The target is the bacterial large ribosomal subunit protein uL23, which lies beside the ribosome's polypeptide exit tunnel.

Target sequence: MNAYDVIKRPVITEKNTFLMDQGQYTFEVDPKSTKHDVKAAVEEIFKVNVLAVNTINVPSKVKLKRRRGGRPIVGRTSSWKKAIVKLAPGQRIEIFEGV

Starting antibody Fv: VH: QVQLQQSGADLVRPGASVKLSCTASGFDFTKATMHWVKQRPEQGLEWIGRIEVSDGDTKYAPKFQDKATLTADTSSNTAYLQLSSLTSEDTAVYYCGRIGMEASWGQGTTLTVSS VL: DIVMTQSQKLMSTSVGDRVSITCKASQIILGQLAWYQQKPGQSPKPLIYLVSNRLTGVPDRFTGSGSGTDFTLTINNVQSDDLADYFCLQGFLGSYTFGAGTKLELK

Predicted structure:
Amino acid sequence: MNAYDVIKRPVITEKNTFLMDQGQYTFEVDPKSTKHDVKAAVEEIFKVNVLAVNTINVPSKVKLKRRRGGRPIVGRTSSWKKAIVKLAPGQRIEIFEGV
Amino acid sequence: QVQLQQSGADLVRPGASVKLSCTASGFDFTKATMHWVKQRPEQGLEWIGRIEVSDGDTKYAPKFQDKATLTADTSSNTAYLQLSSLTSEDTAVYYCGRIGMEASWGQGTTLTVSS
Amino acid sequence: DIVMTQSQKLMSTSVGDRVSITCKASQIILGQLAWYQQKPGQSPKPLIYLVSNRLTGVPDRFTGSGSGTDFTLTINNVQSDDLADYFCLQGFLGSYTFGAGTKLELK
């Protein structure tokens, strides 16, 4: 699997900001990718050493939006896969610099 | 109150060098990544480079690698952009700033290179 | 070098309209995209980082979207105060490139 097919985008939340201080980075990844695919892709793209990868399947969520007249519209978020990668000590991924 | 105060307008001759300053307050300068941007009316915004203040690590756009030098002084909370071998193409407004969630930008410094 | 293309240089609109400004990257940038607003005589103002995250104080009528190489800034319910130039900025691998800008004017 091509590295740019595996890694979709970085994921930044308040919780993930704490993890970045500890050398851990979160990405949205291809749902069909394995931990090995993610490790290889991150190492190839960012030129770093990955010590660990944890993947999490994030299920879709039902959303209700209030509309004119008070009647809600039902929608769903897409399911997706996230990966948390831990880098070797002293290494960082620059795509999060200046955030 | 976050502020980035840039040095005043400057008029210099071709072939000279100039050092523009950007003094920070209201945030931890020692942990900042400071960016510099050039703006000419016909050319839009051009990223020059950035400096990681904590360790002095720099990165430049290719077109500025032989033109620009970025430095920072933590004792004065000031970032510097030095431009060398000035030509008329260096006439522009120069901005310093931060990118991302904590983004903030200075007021700009107008540099005029004229014979 | 990563080229950021904003295909529309000038867009005319009316108050209350919905406007979409596009930006295309010359390669995949893994969502390392920001949007900036610049009004005449002012410094650039950051609006959105990492494709879709609004900075503090940016009205929710500004939304960002896109993935891969194609990105969009959408302004819903355009106000007269939104008259400005809009630039995308990519930051893939710590190397940054601006788009050429899209000027938004009112009819």

The site combines helical residues (Tyr4, Ile45, Phe46), the stretch from Ile7 to Ile12, and the C-terminal tail from Arg92 to Val99. Binder residues are labelled HC or LC for the heavy or light chain, and unlabelled residues belong to the target. Numbering is sequential along each chain. All structures were computed, and every effect described rests on a prediction model's score for the interface, not on measurement.

The first variant, LC L30N + L93K, was predicted to weaken binding severely. LC Leu30 in CDR-L1 had rested against Tyr4, Ile7 and Ile45, and LC Leu93 in CDR-L3 against Phe46. With both replaced, the complex could not be modelled reliably. Polar side chains probably suited this hydrophobic patch poorly, though the two effects could not be separated.

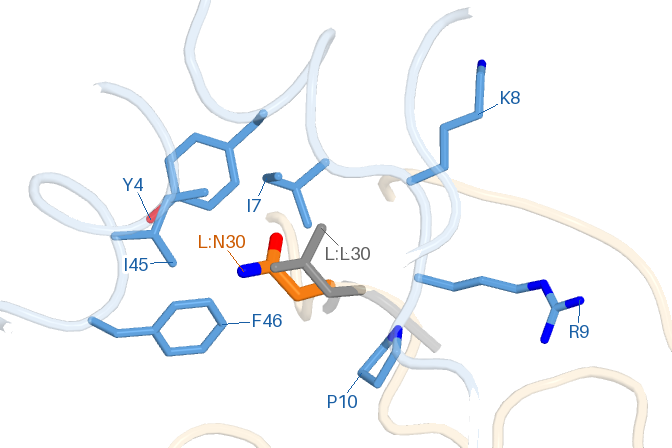
LC L30N near target Tyr4, Ile7 and Ile45, with the old side chain gray, the new one orange and target residues blue. The close-ups each come from a single predicted structure, whose polar contacts are dashed; the text counts only contacts that most of the models share.

LC Q32L, in CDR-L1, was predicted to be neutral. The glutamine had lain against Ile95, and leucine kept that contact while reaching Pro10. The extra nonpolar contact brought no evident gain, so the starting sequence remained the working design.

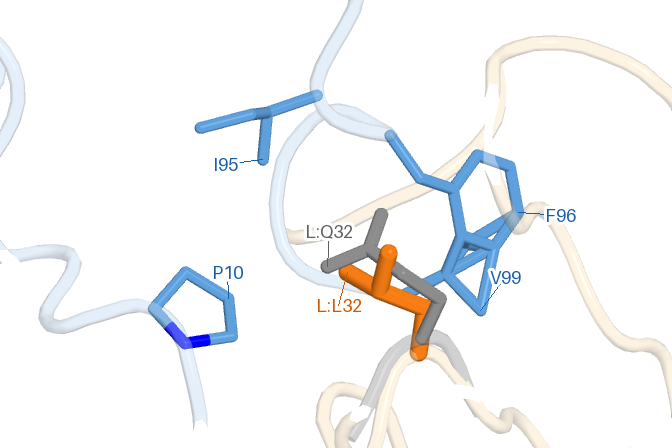
LC Q32L with target Pro10, Ile95 and Phe96.

HC M101F also left the score essentially unchanged. This CDR-H3 position traded packing on Val99 for a main-chain hydrogen bond with Glu97, while LC Phe92 lost touch with Tyr4. The gain and losses may have cancelled.

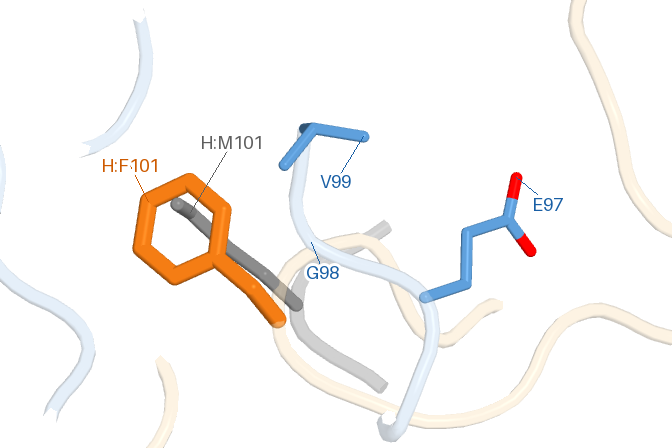
HC M101F beside target Glu97, Gly98 and Val99.

HC I99F + LC L30E was far inferior by the score, and gave no dependable binding mode. HC Ile99 in CDR-H3 had only grazed Gly98, whereas LC Leu30 had been well packed. A carboxylate among hydrophobic residues was a plausible cause, but the bulkier phenylalanine could also have contributed.

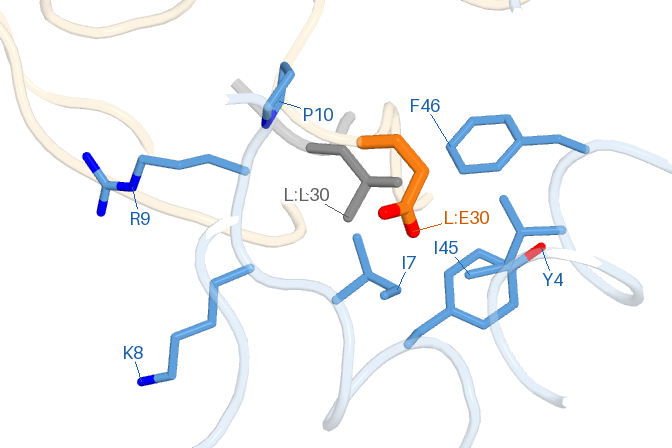
LC L30E with target Tyr4, Ile7, Ile45 and their neighbours.

HC D57M was expected neither to help nor to hurt. This CDR-H2 position made no persistent contact as aspartate or methionine, which probably explained its indifference to losing a charge.

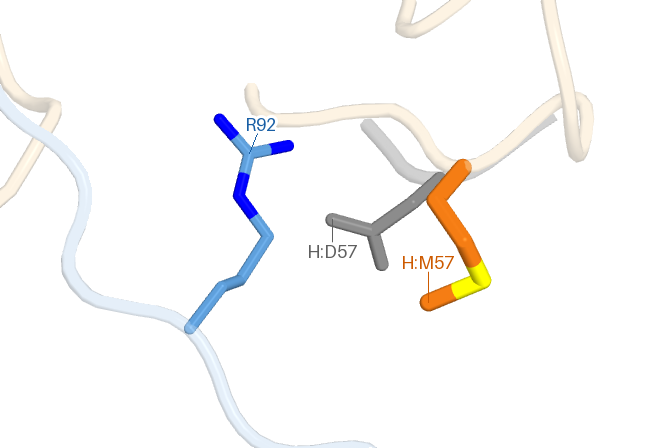
HC D57M and target Arg92.

For LC I28M, in CDR-L1, the prediction was again neutral. Methionine lay against Tyr4 as isoleucine had, suggesting that either nonpolar shape could cover the ring.

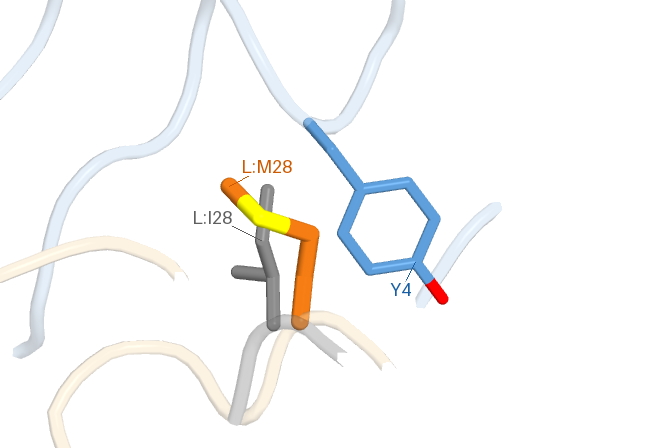
LC I28M next to target Tyr4.

LC L30K was predicted to diminish binding sharply. The leucine's contacts with Tyr4, Ile7 and Ile45 gave way to an uncertain model of the complex. Here one substitution sufficed, probably because lysine's charged tip would be costly to bury against this patch.

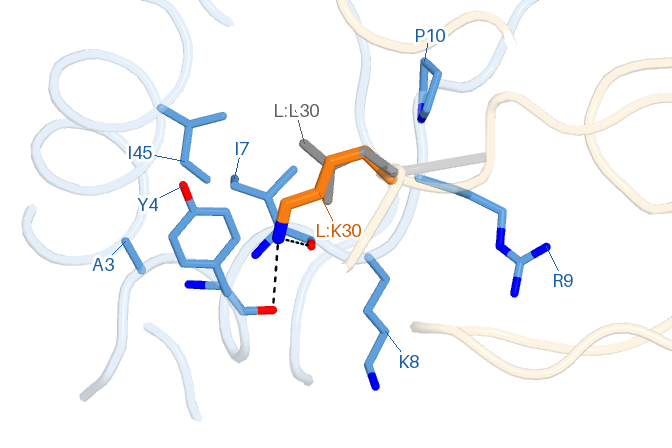
LC L30K among target Tyr4, Ile7, Pro10 and Ile45.

The pair HC G100D + LC L30E was expected to hurt badly, and no reliable arrangement emerged. HC Gly100 in CDR-H3 had made no stable contact, although aspartate could have restricted the loop's backbone. Its effect was obscured by the accompanying loss of LC Leu30.

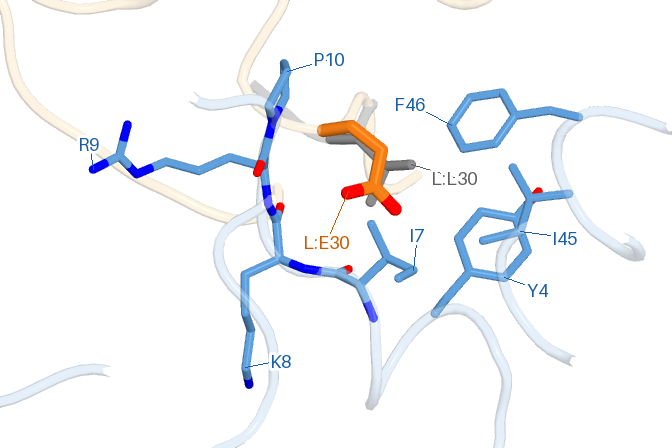
LC L30E, laid onto the earlier design's pose, near target Tyr4, Ile7 and Ile45.

HC R50L + LC G31I was predicted to be strongly deleterious. HC Arg50 in CDR-H2 had formed a salt bridge with Glu94, and LC Gly31 in CDR-L1 had just brushed Lys8 and Arg9. The variant could not be placed with confidence. Losing the ion pair, crowding the target strand, or both might have been responsible.

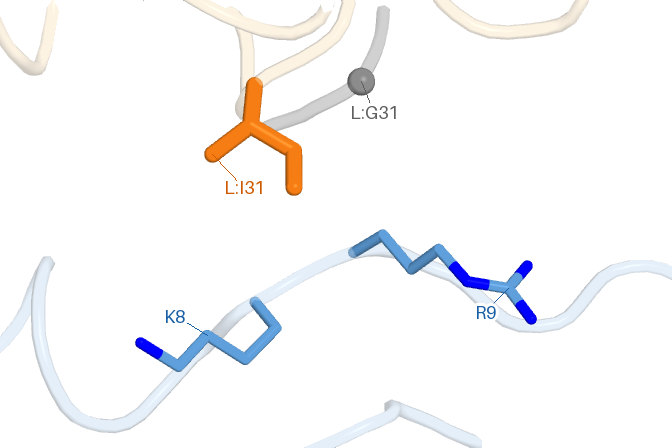
LC G31I beside target Lys8 and Arg9.

With HC D57N, predicted binding stayed about the same. Like aspartate and methionine, asparagine found no lasting partner, consistent with a peripheral position in this design.

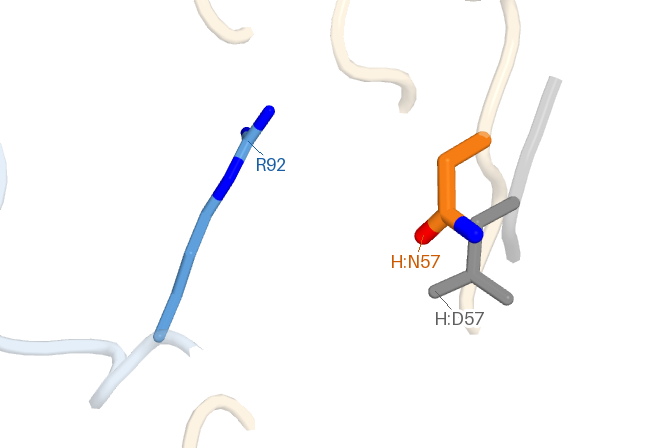
HC D57N and target Arg92.

LC Q32E was neither superior nor inferior by the score. Glutamate kept the contact with Ile95, and both packed against Phe96 and hydrogen-bonded to its backbone. The cost of partly burying a charge may have offset these additions.

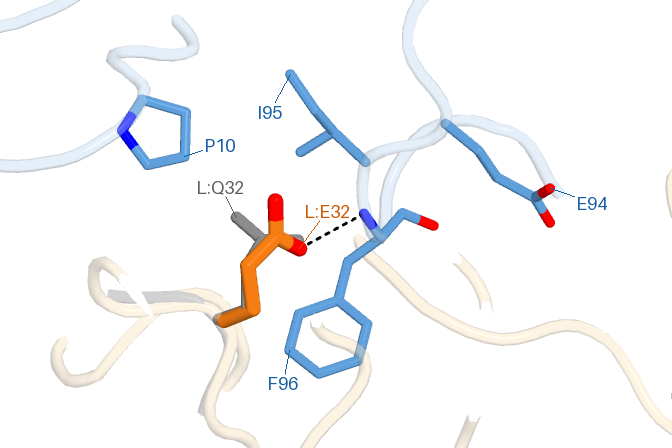
LC Q32E with target Pro10, Ile95 and Phe96.

LC F92Y + G94V, both in CDR-L3, was predicted to weaken binding, leaving the antibody's placement uncertain. LC Phe92 had sat against Tyr4 and Ile45, and LC Gly94 had scarcely met Glu94. The added hydroxyl may have suited the nonpolar surface poorly, or valine may have strained the loop. None of the substitutions so far had been carried forward.

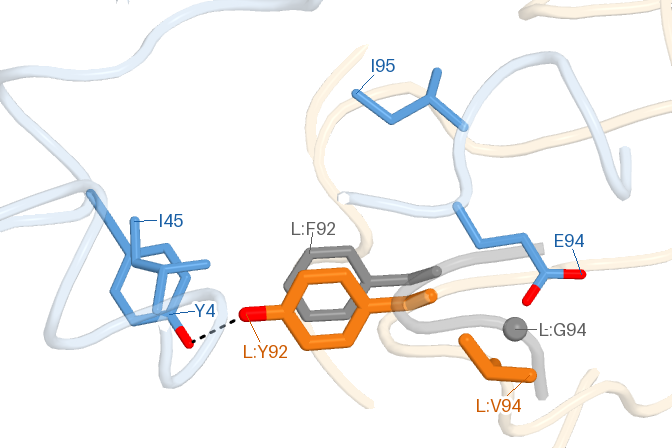
LC F92Y + G94V with target Tyr4, Ile45 and Glu94.

HC E52W, in CDR-H2, was predicted to boost binding. The glutamate had made a salt bridge with Arg92 but also sat close to the like-charged Glu97. Tryptophan instead packed against Arg92 and Glu94, while HC Asp55 took over the salt bridge and HC Met101 reached Ile12. The benefit plausibly came from relieving repulsion and adding a broad ring while keeping Arg92 paired. This became the working design.

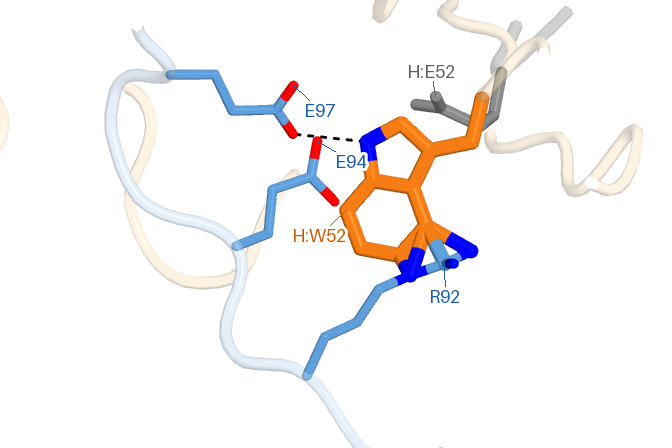
HC E52W with target Arg92, Glu94 and Glu97.

On that background, LC Q32F was superior by the score and was kept. The glutamine had by then been touching Pro10, Ile95 and Phe96; phenylalanine contacted Pro10, Ile95 and Phe46. Nearby, LC Phe92 gained Phe46, LC Leu93 gained Ile45 and LC Tyr96 packed against Glu94, although HC Met101 lost Ile12. The ring seemed to link the tail to the helical patch. Leucine and glutamate, tried on the earlier background, had not reached Phe46, so size and shape may have mattered more than hydrophobicity alone.

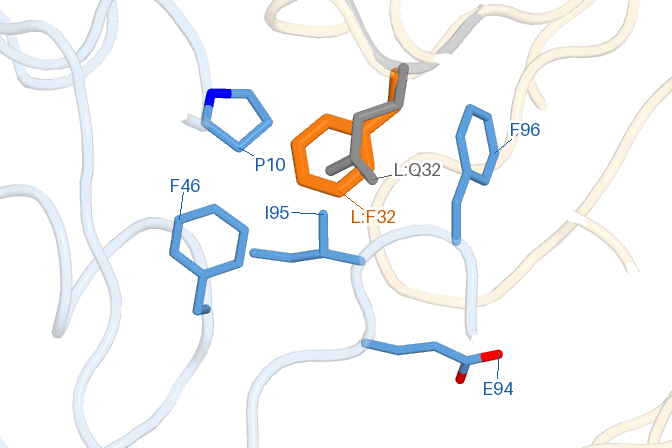
LC Q32F among target Pro10, Phe46, Ile95 and Phe96.

LC L30E on its own was predicted to weaken binding drastically and was discarded. Packing on Tyr4, Ile7 and Ile45 again gave way to an unreliable model. This substitution could therefore have accounted for both earlier pairs containing it. Together with the lysine result, it suggested that the patch tolerated neither charge.

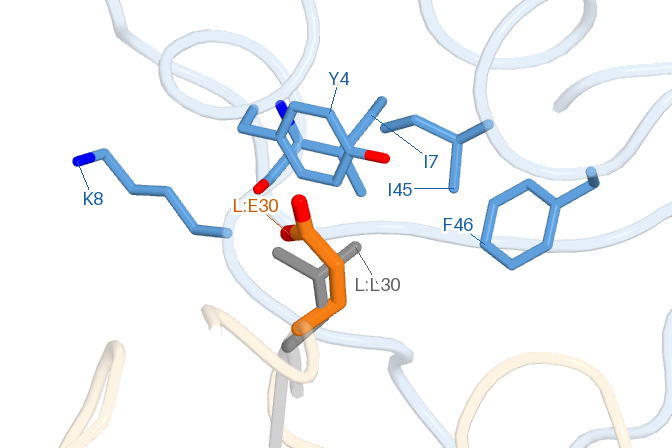
LC L30E facing target Tyr4, Ile7 and Ile45.

HC I99Q + LC L55Y was predicted to be beneficial and became the working design. HC Ile99 had been packing against Phe96; glutamine preserved this and added hydrogen bonds to Glu97 and the Ile95 backbone. In CDR-L2, LC Leu55 had lacked a regular contact, and tyrosine only skimmed Glu97, Gly98 and Val99. HC Gly100 gained a main-chain hydrogen bond with Gly98, HC His35 met Val99, and HC Met101 regained Ile12. Against that, HC Arg50 lost packing on Glu94, HC Trp52 lost a contact with Glu97, and HC Asp57 lost a salt bridge it had acquired with Arg92. An amide could plausibly satisfy the tail's polar groups as isoleucine could not, but neither substitution was tested alone.

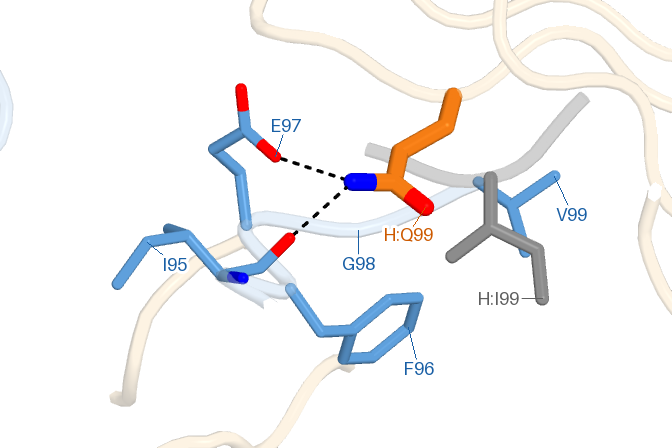
HC I99Q alongside the target tail from Ile95 to Val99.

HC G97S, at the base of CDR-H3, was expected to hurt and was not retained. Glycine and serine both made only glancing contact with Val99, so the direct contacts did not explain the result. Elsewhere, HC Gln99 lost its packing on Phe96, and LC Leu50 gained Pro10 but lost a main-chain hydrogen bond with Glu97. The added side chain may have shifted the fit around the tail.

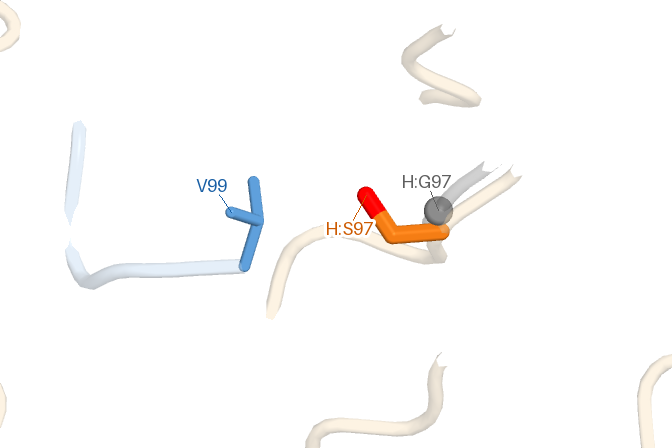
HC G97S near target Val99.

The best design overall carried HC E52W + I99Q and LC Q32F + L55Y. It was far superior to the start by the score, and its interface was modelled with confidence.

Final Fv: VH: QVQLQQSGADLVRPGASVKLSCTASGFDFTKATMHWVKQRPEQGLEWIGRIWVSDGDTKYAPKFQDKATLTADTSSNTAYLQLSSLTSEDTAVYYCGRQGMEASWGQGTTLTVSS VL: DIVMTQSQKLMSTSVGDRVSITCKASQIILGFLAWYQQKPGQSPKPLIYLVSNRYTGVPDRFTGSGSGTDFTLTINNVQSDDLADYFCLQGFLGSYTFGAGTKLELK

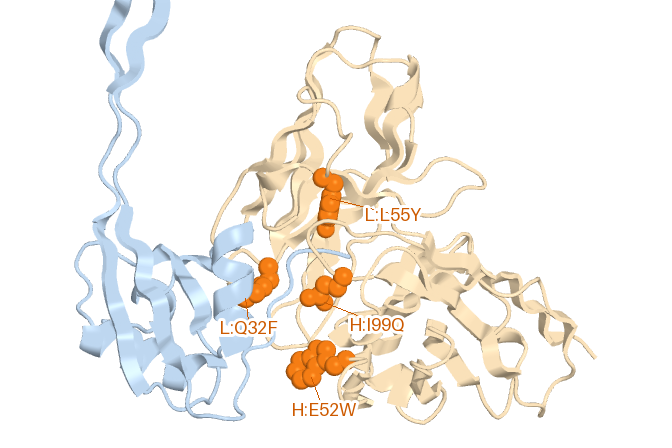
The whole final complex, with the target pale blue, the binder pale orange and side chains that differ from the start as orange spheres.

On the patch formed by Tyr4, Ile7, Ile45 and Phe46, the predictions favored nonpolar side chains. Leucine at LC 30 was the clearest requirement, flanked by LC Phe92, LC Leu93 and isoleucine or methionine at LC 28. An aromatic ring at LC 32 joined this patch to Pro10, Ile95 and Phe96, while HC Met101 and LC Leu50 covered Ile12.

Along the tail, the favored design mixed packing with polar pairing. HC Trp52 and HC Asp55 met Arg92, and HC Arg50 and HC Lys59 formed salt bridges with Glu94. HC Gln99, HC Gly100 and LC Leu50 hydrogen-bonded to the backbone. HC His35, LC Ala34, LC Leu89 and LC Tyr96 surrounded Phe96, and the framework residues HC Trp105 and LC Tyr36 held Val99.

The predictions argued against either charge at LC 30, an acid at HC 52 near Glu97, and even a small serine in place of HC Gly97. Replacing HC Arg50, LC Gly31, LC Phe92 or LC Gly94 also warranted caution, although those positions were changed only in pairs.